Student: How does this starting nanobody sit on its target, a heme-binding protein from Pseudomonadota?

Target: MSLELASKAVDGAIKDCRKKGYSVAVAVVDRGGNVTALLRDRFAGPHTIETAIRKAWTANSFRQSTAVLAGMLKEGRIPDQVQHNPGALLVGGGLVITAQGETLGGIGVSGAPPGSSERDSIDGACAEAGLAAIWEDLELAE

Starting design: DVQLQESGGGLVQAGGSLRLSCAASGSILSLVMVGWWRQAPGKEREFVARIDNDGDITLADSVKGRFTISIDSAENTLALQMNRLKPEDTAVYYCFAFKSQAYWGQGTQVTVSS

This is the structural model for those sequences.
Amino acid sequence: MSLELASKAVDGAIKDCRKKGYSVAVAVVDRGGNVTALLRDRFAGPHTIETAIRKAWTANSFRQSTAVLAGMLKEGRIPDQVQHNPGALLVGGGLVITAQGETLGGIGVSGAPPGSSERDSIDGACAEAGLAAIWEDLELAE
Amino acid sequence: DVQLQESGGGLVQAGGSLRLSCAASGSILSLVMVGWWRQAPGKEREFVARIDNDGDITLADSVKGRFTISIDSAENTLALQMNRLKPEDTAVYYCFAFKSQAYWGQGTQVTVSS
Repeated sequence: MSLELASKAVDGAIKDCRKKGYSVAVAVVDRGGNVTALLRDRFAGPHTIETAIRKAWTANSFRQSTAVLAGMLKEGRIPDQVQHNPGALLVGGGLVITAQGETLGGIGVSGAPPGSSERDSIDGACAEAGLAAIWEDLELAE
Repeated sequence: DVQLQESGGGLVQAGGSLRLSCAASGSILSLVMVGWWRQAPGKEREFVARIDNDGDITLADSVKGRFTISIDSAENTLALQMNRLKPEDTAVYYCFAFKSQAYWGQGTQVTVSS
């Protein structure tokens, strides 16, 4: 995934969260877990930077949304010790970036309030909007 | 994963109407966007219509005023009403959904005869 698409995804996620009234940080990581793009909106707390990166990393590494992982943790379907990995954060707001059946990386959003449950994440909805901004370019890439 | 199943394709005379339907395996209202694309023989797949999760509808210029896209939340289906059909509308029509990634149906053939 190019820098240009990663930048467009982070911008799309920030704009969606602004529309909802929230200031967030957004990170995209590549398949290796390296940050490709990061933006923090003006009023997002400084903690949101590291949180967004960890959500993106977790989604990429586990190949699953962090909201689903949070639910699995609460249900006892994965061991609590998974959270001891210093890069992991099993909190909603991280999504896998997938195109044509291939995992390309992860996106993470931090700074919106919690939703109604672990599986209902406002940060996750903003991350979805970021991916929606680039899906055609990803799906139709040569 | 989202599974999509189209129905309602067939043969119709020019000027006629046809209604396509697409069933989804999960709640259609939980998707970020849903829509229709089509592919005519020897051409690239092209956009027809979509609904975003805010309810915003976008139609391709070639079908504006003739096609209507809608969601039936009670039946959990996406519909495409196609009126005043032309031979140029002949294509395989694909149901499309987006949530985290793109999902496609298998397609349904629409053939418009002169």

Tutor: It lies against a helical patch centred on the target's W135, which the binder's M33, W37, F96, F98, A102 and W104 surround. Nearby, the binder's S100 hydrogen-bonds to the target's E128, and its W104 to E139. Numbering runs sequentially along each chain, not by an antibody scheme. Every structure and outcome here is computed rather than measured.

Student: Round one changes K to R at position 99, in CDR3, where the lysine only grazes the target's E128. What happens?

Tutor: It ranks worse than the starting design, which remains the incumbent. No reliable pose emerges, so the cause is unclear, but keeping the positive charge is apparently not enough.

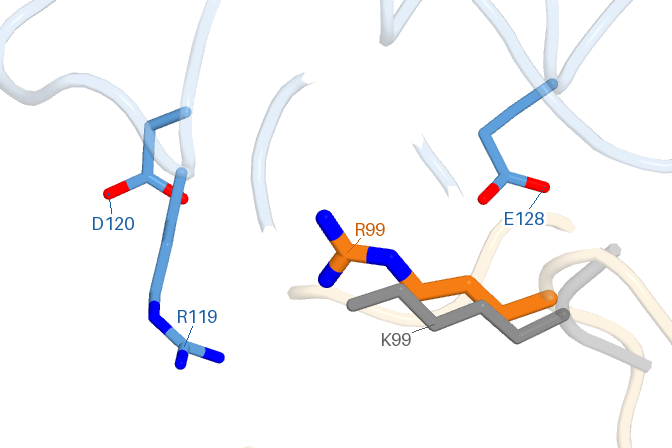
K to R at position 99 near the target's R119, D120 and E128, with the old side chain gray, the new one orange and target residues blue. Here and below, any dashes link polar atoms that lie close in one sampled model; the discussion ignores those that don't recur across predictions.

Student: Next come V to Y at position 32, in CDR1, and S to A at position 100, in CDR3. The valine rests on the target's E128, and the serine hydrogen-bonds to it, partly through its backbone.

Tutor: Predicted affinity is higher, and both changes carry forward. Y32 extends to the target's A129 and A132, while A100 keeps only the backbone bond. Small alanines plausibly leave room for a ring to lie against the helix, though neither change can be credited alone.

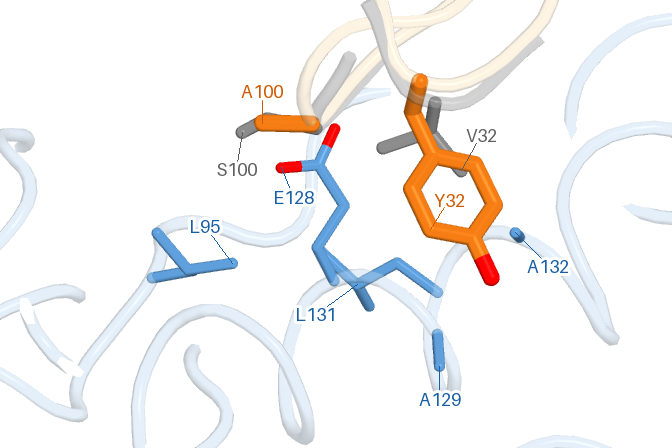
V to Y at position 32 and S to A at position 100, beside the target's E128, A129 and A132.

Student: What about F to Y at position 96? That CDR3 ring leans on the target's W135.

Tutor: This is expected to be a much weaker binder than the incumbent, and its placement is uncertain. The added hydroxyl may be hard to accommodate in these surroundings.

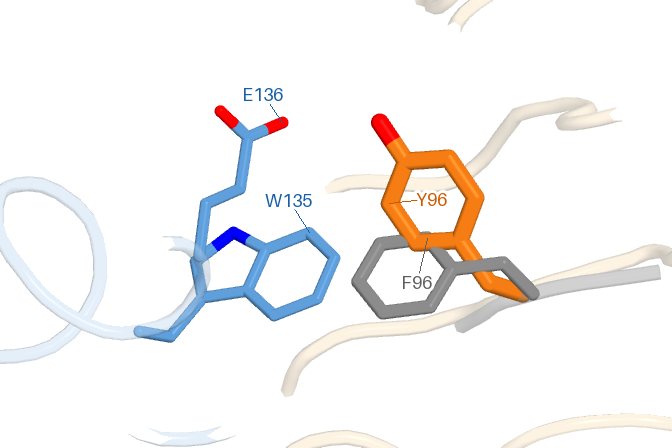
F to Y at position 96, with the target's W135 and E136.

Student: And F to Y at position 98, where the ring contacts the target's L131, A132 and W135?

Tutor: It ranks far worse, without a dependable pose. That patch is hydrophobic, so I suspect a hydroxyl gives up water without finding a partner.

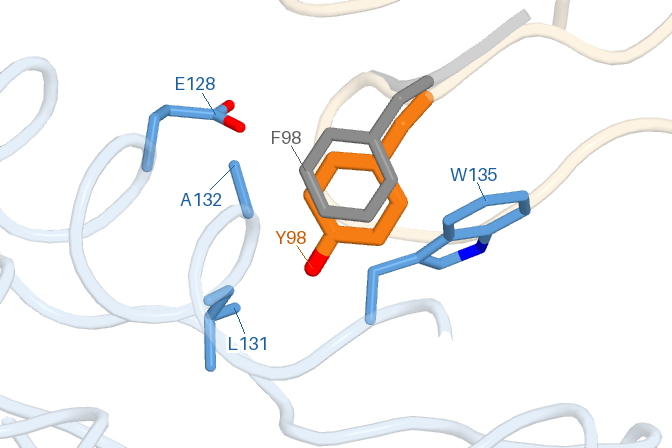
F to Y at position 98, facing the target's L131, A132 and W135.

Student: Round five tries K to Y at position 99, the lysine that brushes the target's E128.

Tutor: Predicted affinity is much lower, and the binder cannot be placed with confidence. Since arginine also loses, lysine may matter for loop shape or in some other way its faint contact doesn't reveal.

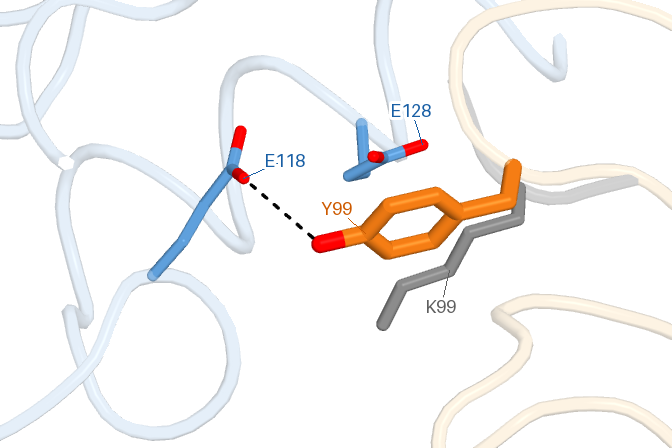
K to Y at position 99, near the target's E118 and E128.

Student: Now M to E at position 33, in CDR1. In the incumbent, this methionine hardly reaches the target's W135.

Tutor: The change is predicted to be beneficial, and E33 joins the incumbent. It too only skims W135, but the binder's framework residue W37 gains contact with the target's L140. A small shift in seating may be responsible, as the glutamate's own contacts explain little.

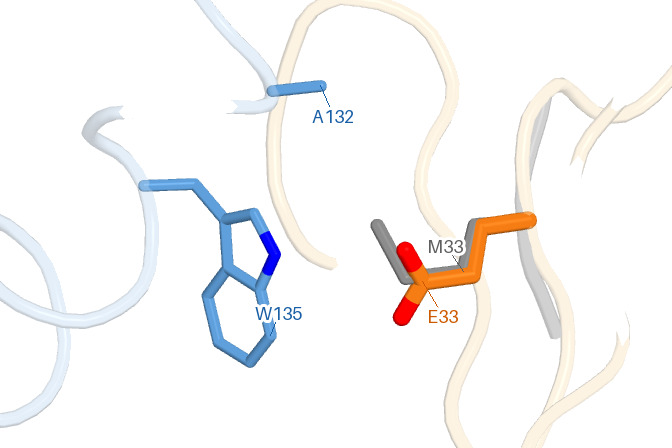
M to E at position 33, beside the target's A132 and W135.

Student: How about F to M at position 96 with A to I at position 102? Both old residues touch the target's W135, and the alanine also meets E139.

Tutor: Together they are predicted to diminish binding. The replacements keep those partners, but the binder's W104 loses its packing against W135. Either the missing ring or the bulkier isoleucine could disturb the cluster.

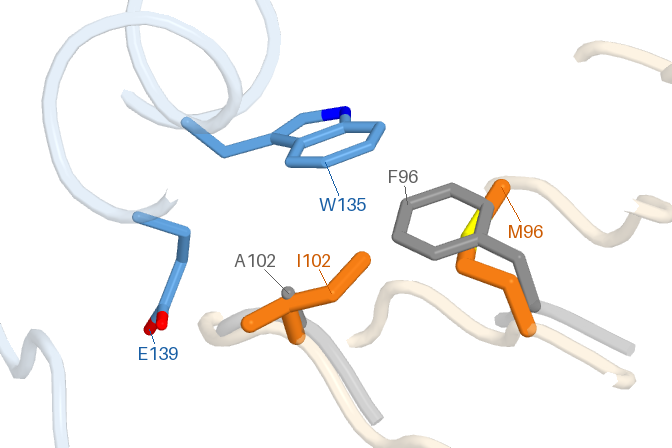
F to M at position 96 and A to I at position 102, with the target's W135 and E139.

Student: Round eight is Y to W at position 32, where tyrosine covers the target's E128, A129 and A132.

Tutor: Tryptophan ranks worse. It reaches the same residues, so its larger ring seems to add bulk without finding new partners.

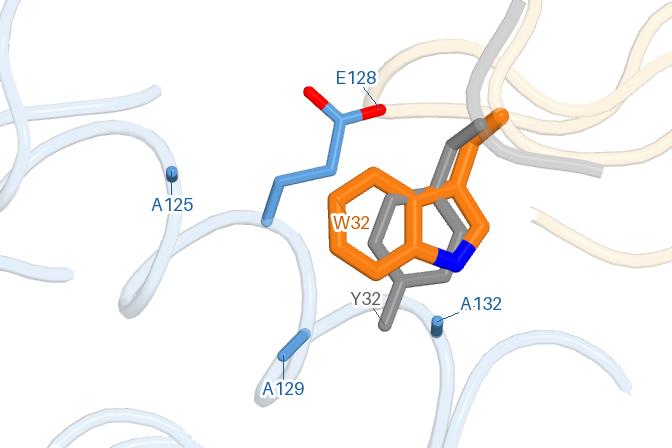
Y to W at position 32, along the target's E128, A129 and A132.

Student: Then come F to N at position 98 and Q to K at position 101. The phenylalanine sits on the target's L131, A132 and W135, and the glutamine on the target's strand residue T98.

Tutor: The pair is predicted to be strongly deleterious, and no trustworthy pose results. Putting a small polar group on a hydrophobic patch is a likely cost, but the lysine may contribute too.

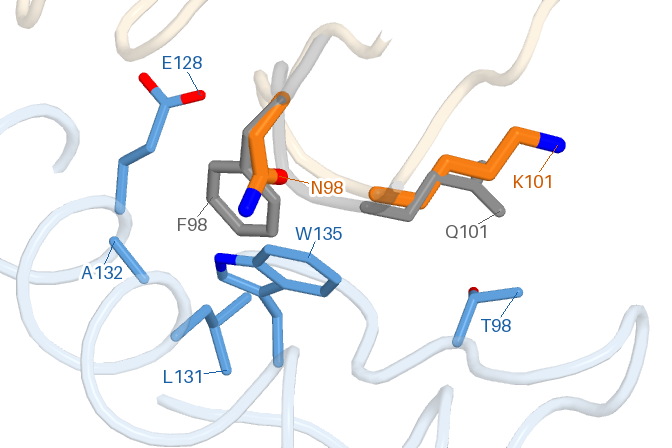
F to N at position 98 and Q to K at position 101, overlaid on the earlier design's pose, with the target's T98, L131, A132 and W135.

Student: What does Y to R at position 32 do, replacing the ring over the target's E128, A129 and A132?

Tutor: Predicted affinity is far lower. R32 forms a salt bridge with E128, but leaves A132 and approaches the target's positive K20. The binder's E33 gains a hydrogen bond to W135 and its K99 packs against E128, while A100 loses its backbone bond. Repulsion and lost contacts probably outweigh the gains.

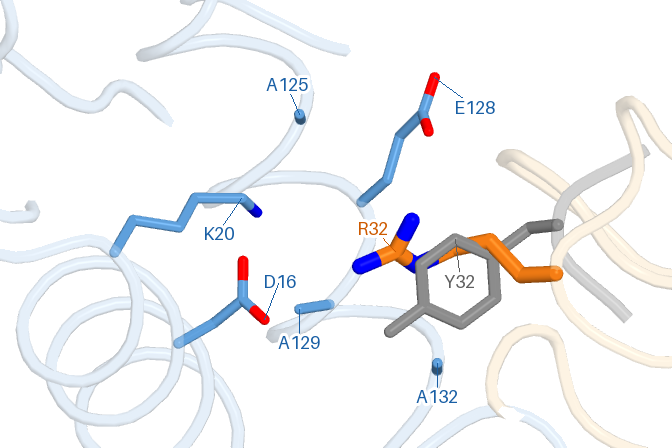
Y to R at position 32, among the target's K20, E128, A129 and A132.

Student: Round eleven combines E to M at position 33 with A to G at position 100. The glutamate skims the target's W135, and the alanine's backbone bonds to E128.

Tutor: It ranks far worse, although both contacts persist. Restoring methionine undoes an earlier gain and glycine may loosen the loop, but the contacts don't explain a drop this large.

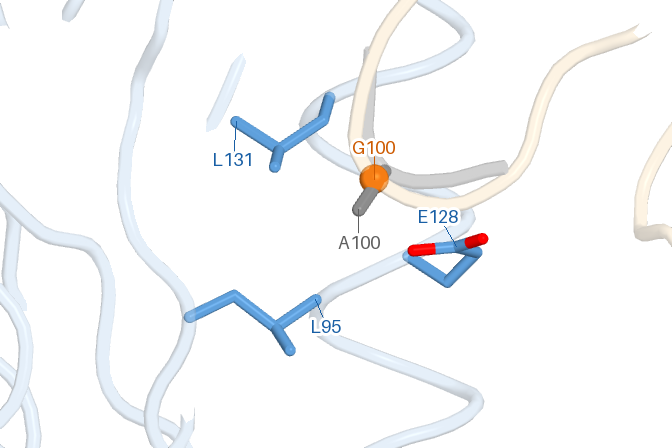
A to G at position 100, near the target's L95, E128 and L131.

Student: And F to V at position 96, the ring against the target's W135?

Tutor: Expect a much weaker binder, with no convincing pose. Short, branched valine probably cannot fill the ring's space.

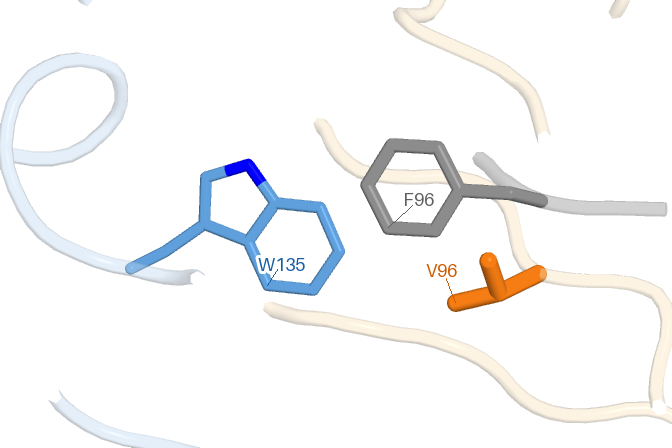
F to V at position 96, next to the target's W135.

Student: Next are D to R at position 54, in CDR2, and A to G at position 102. The aspartate forms a salt bridge with the target's K19, and the alanine touches W135 and E139.

Tutor: These are predicted to diminish binding sharply, leaving the pose unresolved. Arginine could repel K19, and glycine removes a packing methyl group, but their effects cannot be separated.

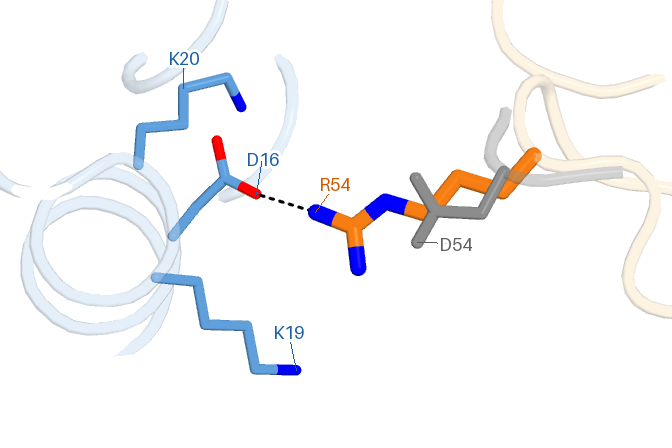
D to R at position 54, near the target's D16, K19 and K20.

Student: Round fourteen returns to F to Y at position 96, where the incumbent's phenylalanine still meets the target's W135.

Tutor: This time it is predicted to boost binding, and Y96 is kept. It stays on W135, while the binder's W104 gains packing against the target's E139 and L140. The binder's E33 also moves near the target's like-charged E136. This variant differs from round three's only at position 33, so tyrosine's value appears to depend on that residue.

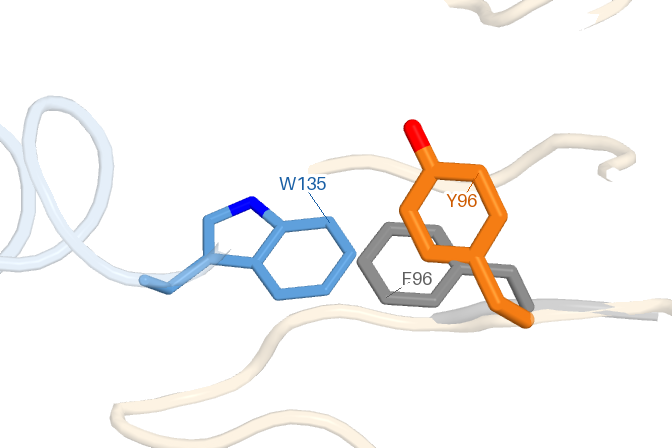
F to Y at position 96, alongside the target's W135.

Student: What of E to Y at position 33, given that the glutamate now lies close to the target's E136?

Tutor: It ranks far worse, even though tyrosine removes the like-charge pairing and packs against the target's A132 and W135. The contacts don't account for this, but it fits the idea that Y96 works best alongside E33.

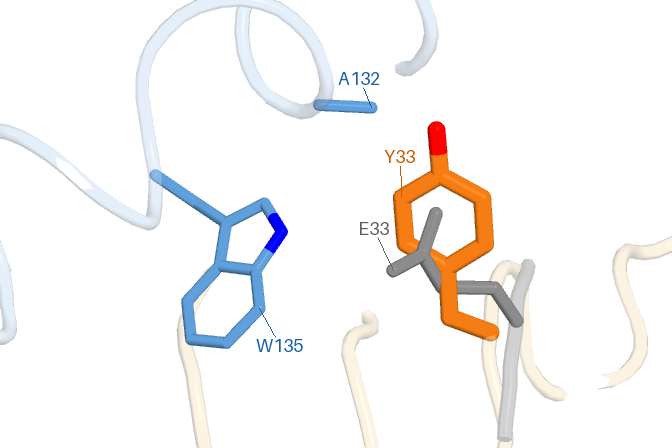
Y replacing E at position 33, by the target's A132 and W135.

Student: Now Y to F at position 32, again the residue on the target's E128, A129 and A132.

Tutor: Predicted affinity is much lower. F32 keeps those partners and the binder's F98 picks up E128, but its W104 loses both packing and hydrogen bonding with the target's E139. The hydroxyl may help set the binder's angle, although it shows no hydrogen bond to the target.

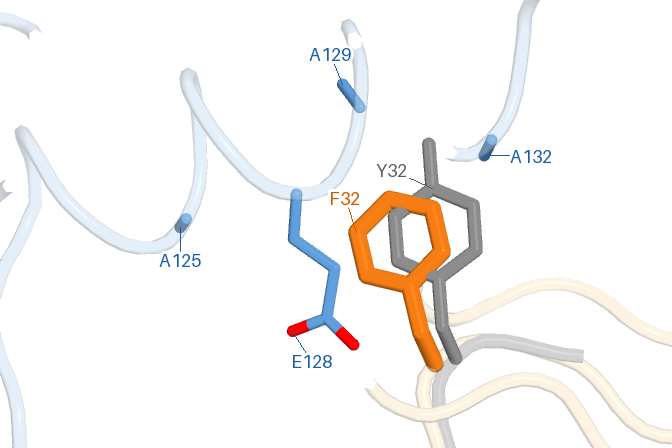
Y to F at position 32, over the target's E128, A129 and A132.

Student: Round seventeen pairs Y to W at position 32 with A to R at position 102. The tyrosine lies on the target's E128, A129 and A132, and the alanine on W135 and E139.

Tutor: The combination is expected to be a far weaker binder, and its position on the target is unclear. Tryptophan already ranks worse alone in round eight, and arginine may add crowding beside W135.

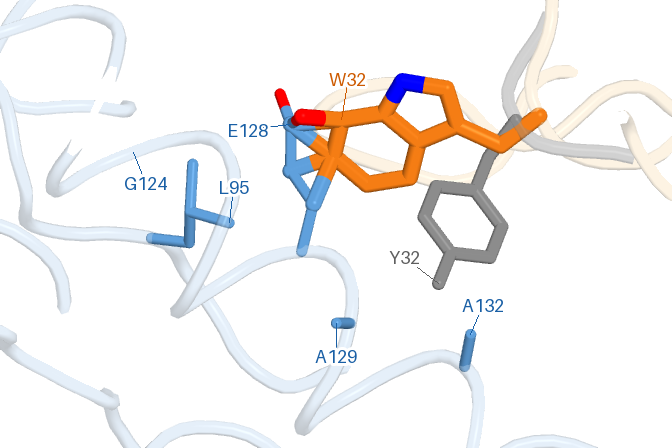
Y to W at position 32, with the target's G124, E128, A129 and A132.

Student: Which design comes out on top, and what does this target want?

Tutor: Round fourteen's design, carrying Y32, E33, Y96 and A100, ranks far better than the start and has a confident predicted interface.

Final design: DVQLQESGGGLVQAGGSLRLSCAASGSILSLYEVGWWRQAPGKEREFVARIDNDGDITLADSVKGRFTISIDSAENTLALQMNRLKPEDTAVYYCYAFKAQAYWGQGTQVTVSS

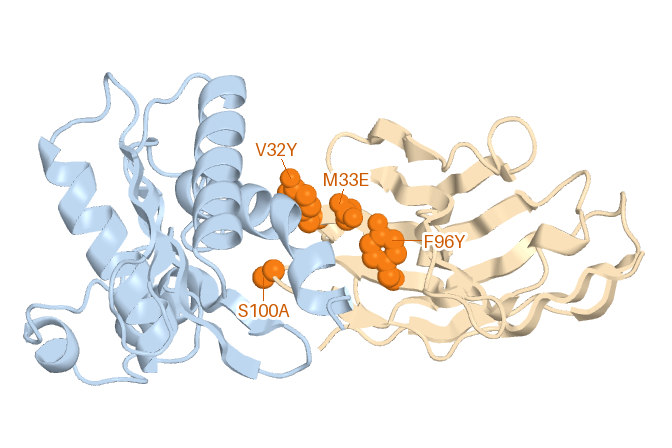
The whole final complex, with the target pale blue, the binder pale orange and side chains that differ from the start as orange spheres.

Tutor: The predictions favor an aromatic cluster around the target's W135, built from the binder's W37, Y96, F98 and W104, with W104 also hydrogen-bonding to E139. They favor tyrosine at binder position 32, across the target's E128, A129 and A132, and glutamate at position 33, without which Y96 fares poorly.

They also support keeping the binder's K99, A100 with its backbone bond to E128, and the small A102, though the alanines are only tested in paired changes. The binder's D54 is less certain, since its salt bridge is absent from the final interface. The predictions argue against polar groups at binder position 98, non-aromatic residues at 96, and positive charge at 32, near the target's K20.